Substitutions in a minibinder against UPF0235 protein KDK06_03800

The binder covers the C-terminal stretch of UPF0235 protein KDK06_03800, from a Gammaproteobacteria bacterium. This surface consists of proline-rich loops on either side of a short helix, plus a loop near the N terminus.

Target sequence: MSWYNWQGADLLLTIHARPNARQAGIDGLHGAALAVRVAAPARDNRANVALCETLADAFAVPRRQVVLERGHGGRDKRLRVIAPPALPDWFLALGGTPPD

Starting binder sequence: QKYSSQEIVKIYKENKDKFIEEVLEFAKEKGIDVVGVSEEELKELVRELFDEWLKKNGIKLGESSRNHLLSYYIAAFLKYVRELQ

In silico complex, binder last:
Amino acid sequence: MSWYNWQGADLLLTIHARPNARQAGIDGLHGAALAVRVAAPARDNRANVALCETLADAFAVPRRQVVLERGHGGRDKRLRVIAPPALPDWFLALGGTPPD
Amino acid sequence: QKYSSQEIVKIYKENKDKFIEEVLEFAKEKGIDVVGVSEEELKELVRELFDEWLKKNGIKLGESSRNHLLSYYIAAFLKYVRELQ
């Protein structure tokens, strides 16, 4: 199972969230998931908001193009980046590929 | 010209193999063994060729669509080289 899939021009991400971090960021892979640090407490709504903001920044897209689709109450989440207009260097470095 | 994300994906898929062939020829002309260089060097090969390739193929893109398509071709070339190994 891959940490990402393409659905048309949209990118679906399998996320392992790490709350209570000092700084938000991408931590690389944790099994079949993208490990993401969030600078928010482990209260579900605040961590979910921070996660979406972290990924919006990481893909350089507006917040409205990042949608949490599953896992609102847990650390294992499914997130959609709607039509990202670029693949960041960190995505490529983790072995990410374009839609095919 | 402004293209939707679906249109950029279509342009990318239709031209990917031809573009990769042209990057490989460009690398040969420069004396570069694509398996022997860093991925940053591979990205620069694509960047150096990309605008000339657009011009040769009569493809006119606005800045955002250009950067979008370029990002996909960089990723495609990295994937291609990784699969050679």
């Amino acid at each position: 199972m891959s940490w990402y899939n393409w659905q048309g021009a949209d990118l679906l991400l399998t996320i392992h969230a790490r709350p209570n971090a000092r700084q938000a960021g991408i931590d690389g892979l944790h099994g079949a998931a993208l490990a993401v640090r969030v600078a928010a407490p482990a209260r579900d709504n605040r961590a979910n908001v921070a996660l979406c903001e972290t990924l919006a920044d990481a893909f350089a897209v507006p917040r409205r193009q990042v949608v949490l689709e599953r896992g609102h109450g847990g650390r294992d989440k499914r997130l959609r980046v709607i039509a990202p207009p670029a693949l960041p260097d960190w995505f490529l470095a983790l072995g990410g590929t374009p839609p095919d | 010209q402004k293209y939707s994300s679906q249109e950029i994906v279509k342009i990318y898929k239709e031209n990917k193999d031809k573009f990769i062939e042209e990057v490989l020829e460009f690398a040969k002309e420069k004396g570069i063994d694509v398996v022997g260089v860093s991925e940053e060097e591979l990205k620069e090969l694509v960047r150096e060729l990309f605008d000339e390739w657009l011009k040769k193929n009569g493809i006119k893109l606005g800045e955002s669509s250009r950067n979008h398509l370029l990002s996909y071709y960089i990723a495609a070339f990295l994937k291609y080289v990784r699969e050679l190994q």

All structures and binding changes here are computed, not measured. Each mutant is compared with the template, the best design so far.

1. Problem: What does Y12M, in binder helix 1, do? Solution: It is predicted to bind far worse. Y12 rests against target P98, but with methionine the binder has no reliable modelled placement. A flexible chain may be a poor substitute for a flat ring against proline.

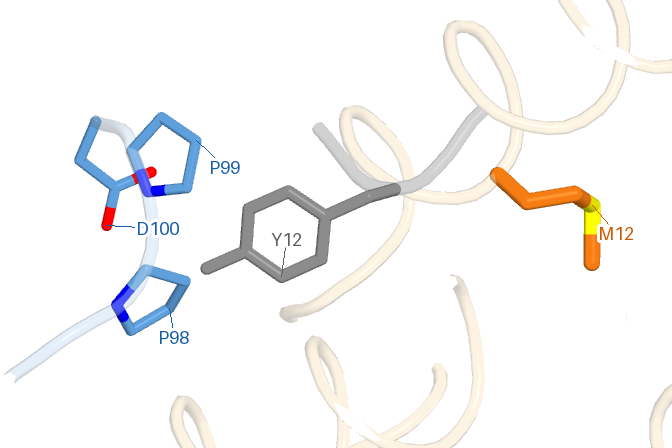
Y12M overlaid on the template's pose near target P98, P99 and D100, with the old side chain gray, the new one orange and target residues blue. Here and below, any dashes link polar atoms that lie close in one sampled model; the text counts only contacts that most of the models share.

2. Problem: How does Y12L fare at the same position? Solution: A large loss of binding is predicted. Leucine is hydrophobic but lacks the ring that meets target P98, and no dependable complex emerges. Hydrophobicity alone appears insufficient.

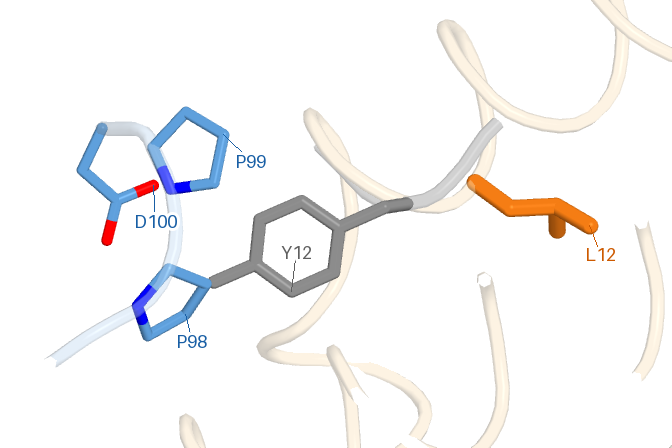
Y12L overlaid on the template's pose near target P98, P99 and D100.

3. Problem: What follows from Y12N? Solution: It is predicted to be very harmful. The binder's position becomes uncertain, perhaps because small, polar asparagine offers target P98 little nonpolar surface.

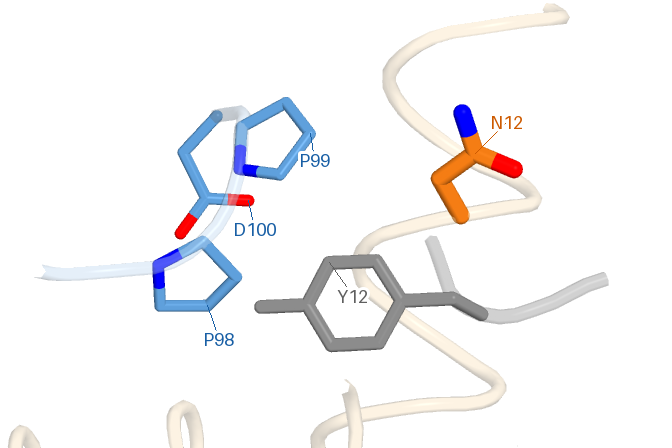
Y12N overlaid on the template's pose beside target P98, P99 and D100.

4. Problem: What is the effect of Y12E? Solution: It is predicted to diminish binding greatly, again with no trustworthy pose. Glutamate brings negative charge near target D100, but the neutral replacements fare badly too, so losing the tyrosine is the likelier cause.

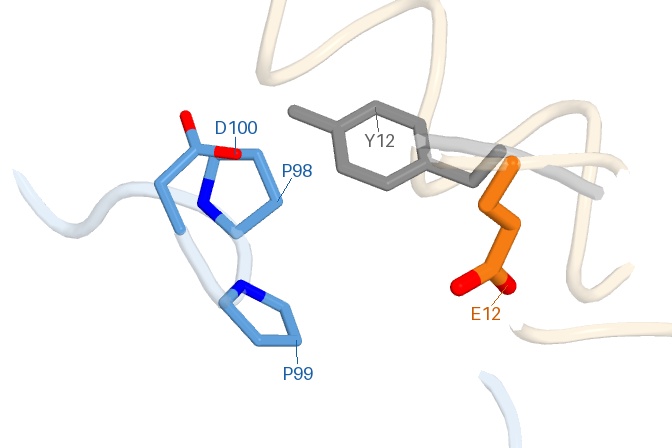
Y12E overlaid on the template's pose, with target P98, P99 and D100.

5. Problem: How does Q6E, early in binder helix 1, change things? Solution: It is predicted to bind better and becomes the template. Glutamine grazes target G8 and A9, and glutamate only A9. Elsewhere, binder Y12 gains a hydrogen bond to the target P99 backbone and binder Y72 meets target W6, while binder L78 leaves target L92. Any benefit may therefore be indirect.

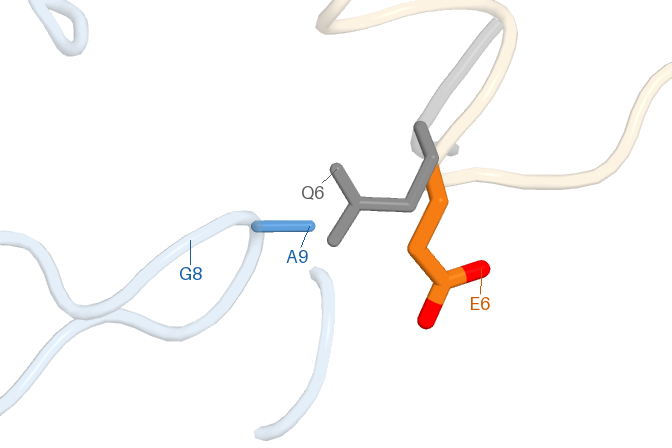
Q6E beside target G8 and A9.

6. Problem: What does Y72F do in binder helix 3? Solution: It is predicted to be harmless but no better, so tyrosine stays. Phenylalanine keeps the packing against target W6, L87, P98 and P99, losing the A86 contact and a hydrogen bond to the P84 backbone. Binder Y12 also loses its hydrogen bond. The ring seems to matter more than the hydroxyl.

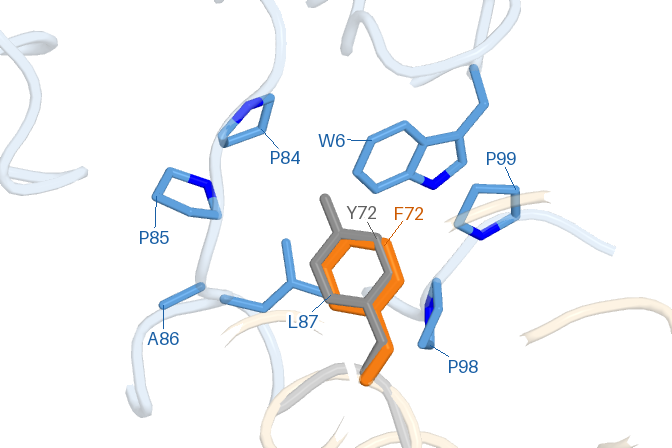
Y72F among target W6, P84 to L87, P98 and P99.

7. Problem: What comes of K13H in binder helix 1? Solution: The mutant is predicted to bind worse. Like lysine, histidine lies against target P99 and D100 and hydrogen-bonds to the D100 backbone. Binder L78 regains target L92, while binder Y12 loses its bond to P99. These changes do not clearly explain the decline.

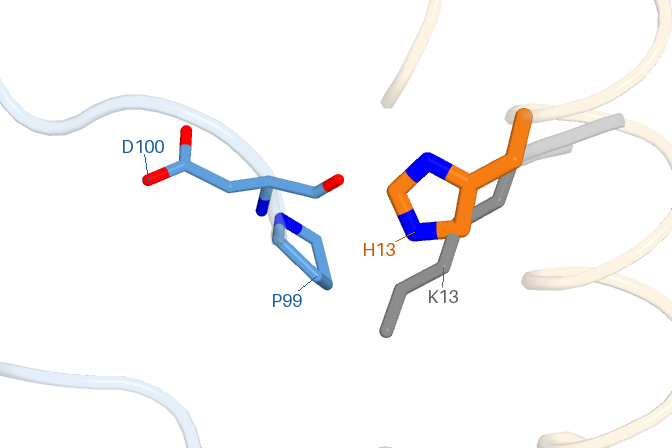
K13H beside target P99 and D100.

8. Problem: How does the binder respond to K16T? Solution: Far worse binding is predicted. K16 only brushes target D100, yet threonine leaves the binder without a reliable pose. Losing positive charge near the acidic C terminus may contribute.

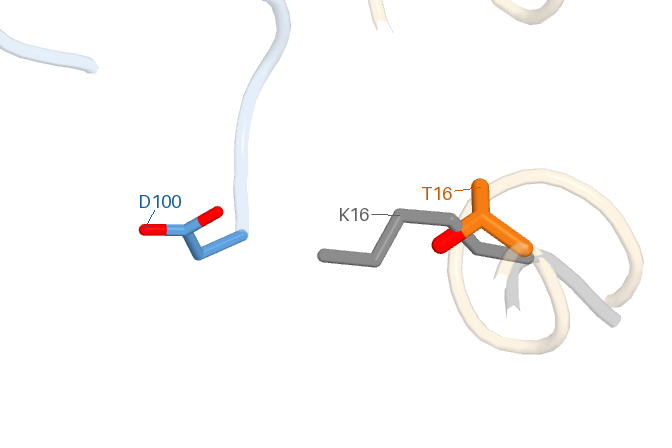
K16T overlaid on the template's pose near target D100.

9. Problem: What happens with H68R in binder helix 3? Solution: It is predicted to boost binding and is carried forward. Histidine sits against target P85. Arginine keeps that contact and hydrogen-bonds to the backbone of A83 and P84, plausibly because its long side chain can reach exposed carbonyls. Binder V9 gains target P99 and binder L78 regains L92, while binder Y12 and K13 lose their P99 contacts and Y72 leaves target W6.

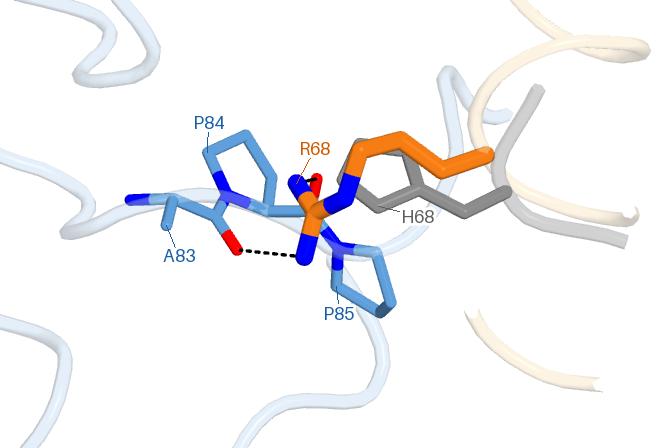
H68R beside target A83, P84 and P85.

10. Problem: What does K55E, in binder helix 2, do? Solution: It is predicted to leave binding about the same and is not kept. Neither residue touches the target consistently, which probably explains the tolerance. Binder K13 gains a backbone hydrogen bond with target D100, while binder K16 loses a salt bridge it makes to D100 in this template.

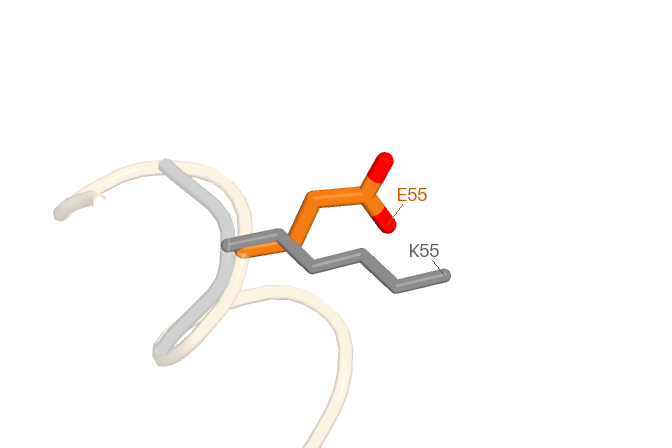
K55E, with no target residue close enough to be drawn.

11. Problem: How does Y12W compare with the template? Solution: It is predicted to be very harmful. Tryptophan still lies against target P98 and adds a hydrogen bond to the P99 backbone. Binder K13 bonds to target D100, and binder A75 replaces L78 against target L92. The contacts do not explain the drop, but this and the earlier substitutions suggest a need for tyrosine's particular size and shape.

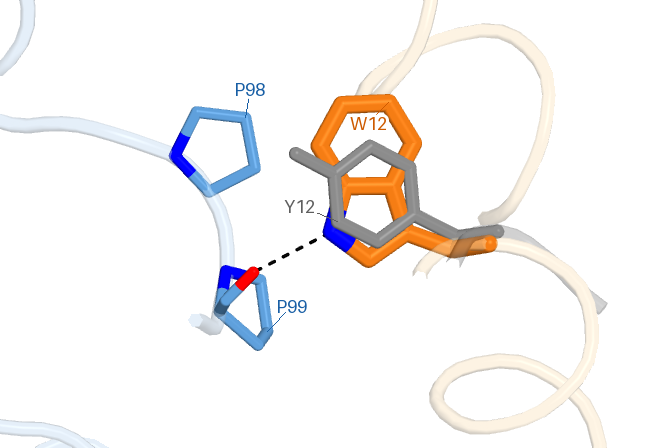
Y12W beside target P98 and P99.

12. Problem: What is the effect of A76Y in binder helix 3? Solution: Better binding is predicted, and this mutant becomes the template. Alanine hardly reaches target P98, whereas tyrosine packs against it. Aromatic faces pair well with proline rings, a likely source of the gain.

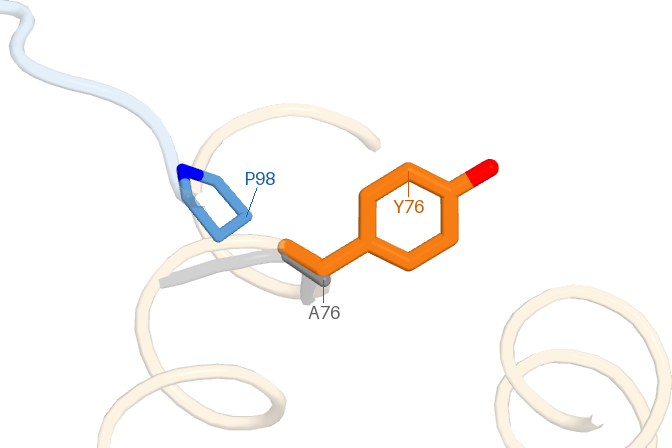
A76Y beside target P98.

13. Problem: How does K13R fare? Solution: It is predicted to diminish binding. Arginine keeps both lysine's charge and its contact with target D100, so the contacts offer no explanation. Positive charge alone seems not to be enough.

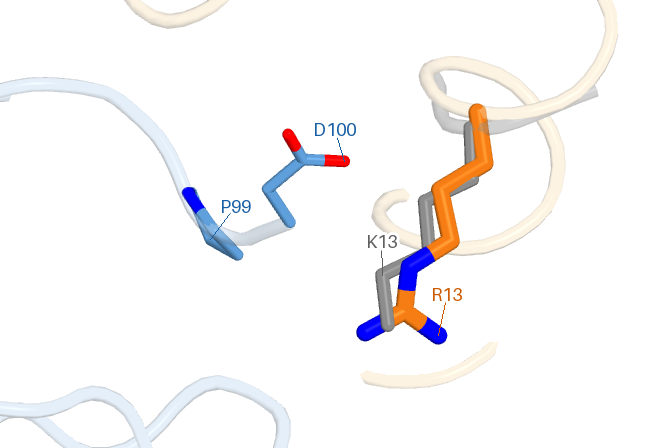
K13R beside target P99 and D100.

14. Problem: What follows from S71K in binder helix 3? Solution: The mutant is predicted to bind far worse. Serine nestles against target A86 and hydrogen-bonds to the L87 backbone, while lysine makes no lasting contact. The salt bridge from binder K43 to target D89 disappears, as do the contacts of binder R68 with A83 and binder Y76 with P98, although binder A75 gains target L92. Lysine may be too long to fit.

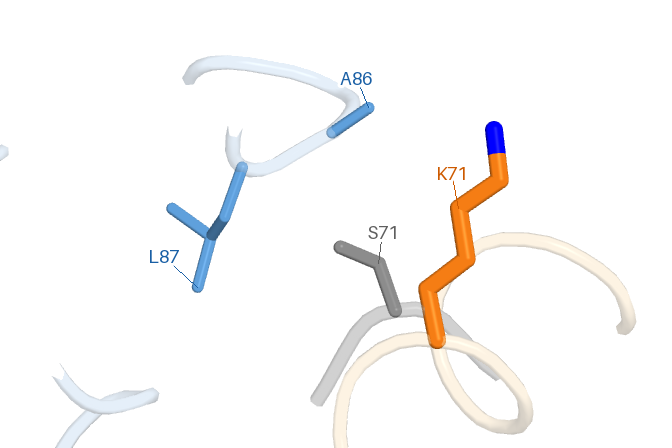
S71K beside target A86 and L87.

15. Problem: What does S71I do? Solution: It is predicted to diminish binding sharply. Isoleucine touches target A86 but has no hydroxyl to offer the L87 backbone. Binder K43 again loses target D89, binder Y76 loses P98, and binder A75 replaces L78 against L92. Both substitutions suggest that this spot needs a small hydrogen-bonding side chain.

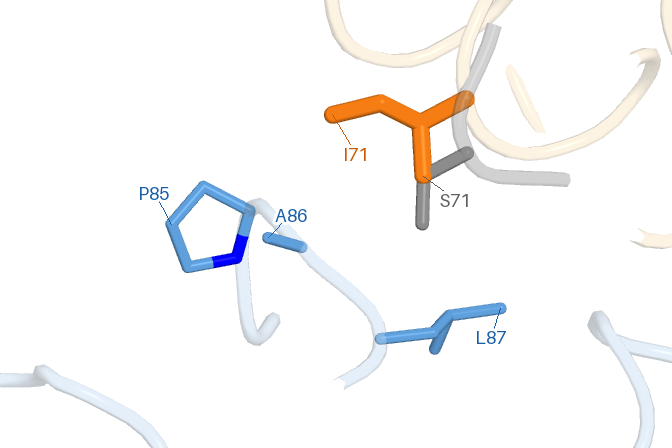
S71I beside target P85, A86 and L87.

16. Problem: What comes of K13M? Solution: Much worse binding is predicted, although methionine touches target D100 just as lysine does. Given the histidine and arginine results, lysine's combination of a slender chain and a charged tip may be what suits this acidic end.

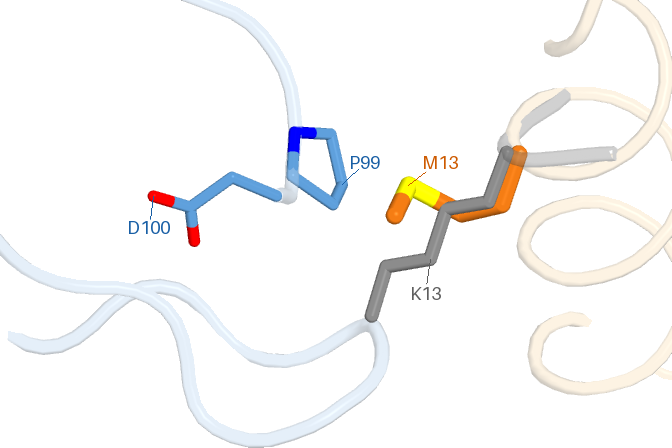
K13M beside target P99 and D100.

17. Problem: What happens with V9F in binder helix 1? Solution: It is predicted to be very harmful. Valine contacts target A9 and P99, whereas phenylalanine meets L87, P98 and P99, and the binder shifts. Binder S5, R68 and Y72 make new contacts along target P85 to L87, but R68 loses its backbone hydrogen bonds and binder K43 its salt bridge. The bulky ring seems to push the binder out of register.

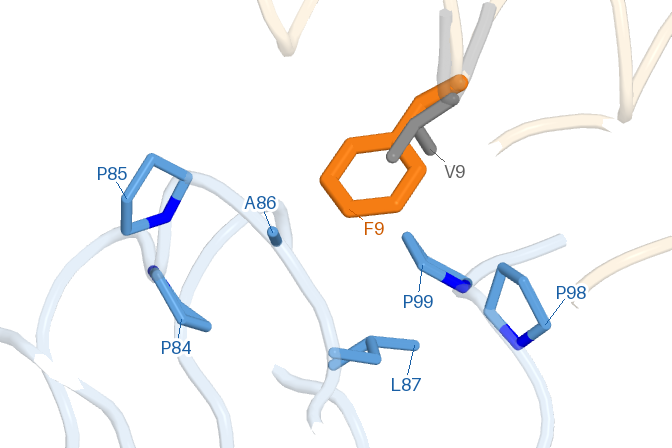
V9F with the old binder overlaid on the new pose, near target P84 to L87, P98 and P99.

The best design carries Q6E, H68R and A76Y. It is predicted to bind far better than the starting binder, with a confidently modelled interface.

Final binder sequence: QKYSSEEIVKIYKENKDKFIEEVLEFAKEKGIDVVGVSEEELKELVRELFDEWLKKNGIKLGESSRNRLLSYYIAYFLKYVRELQ

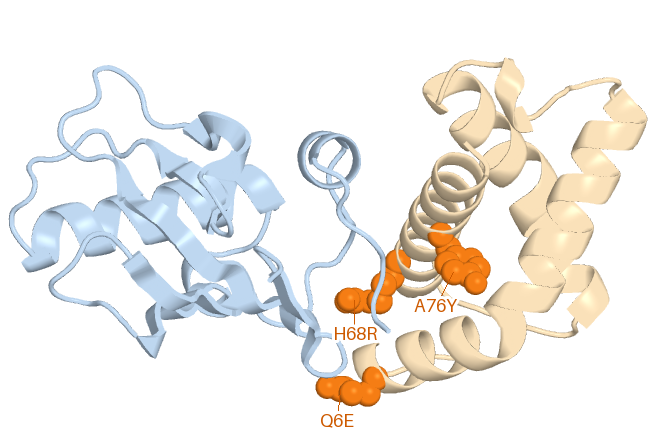
The final complex, with the target pale blue, the binder pale orange and side chains that differ from the start as orange spheres.

On this target, the predictions favor aromatic rings around P98: tyrosine at binder positions 12 and 76, and tyrosine or phenylalanine at 72. Along the target's A83 to L87 backbone, they favor hydrogen-bond donors of suitable reach, a long arginine at binder position 68 and a small serine at 71. Lysines are preferred at binder positions 13 and 16, near target D100, and glutamate at 6. The modelled interface also uses binder K43 against target D89, L78 and R82 against L92, A75 against P98 and K79 against T97, though none of these is varied. The predictions argue against replacing binder Y12, K13 or K16, and against adding bulk at binder positions 9 and 71.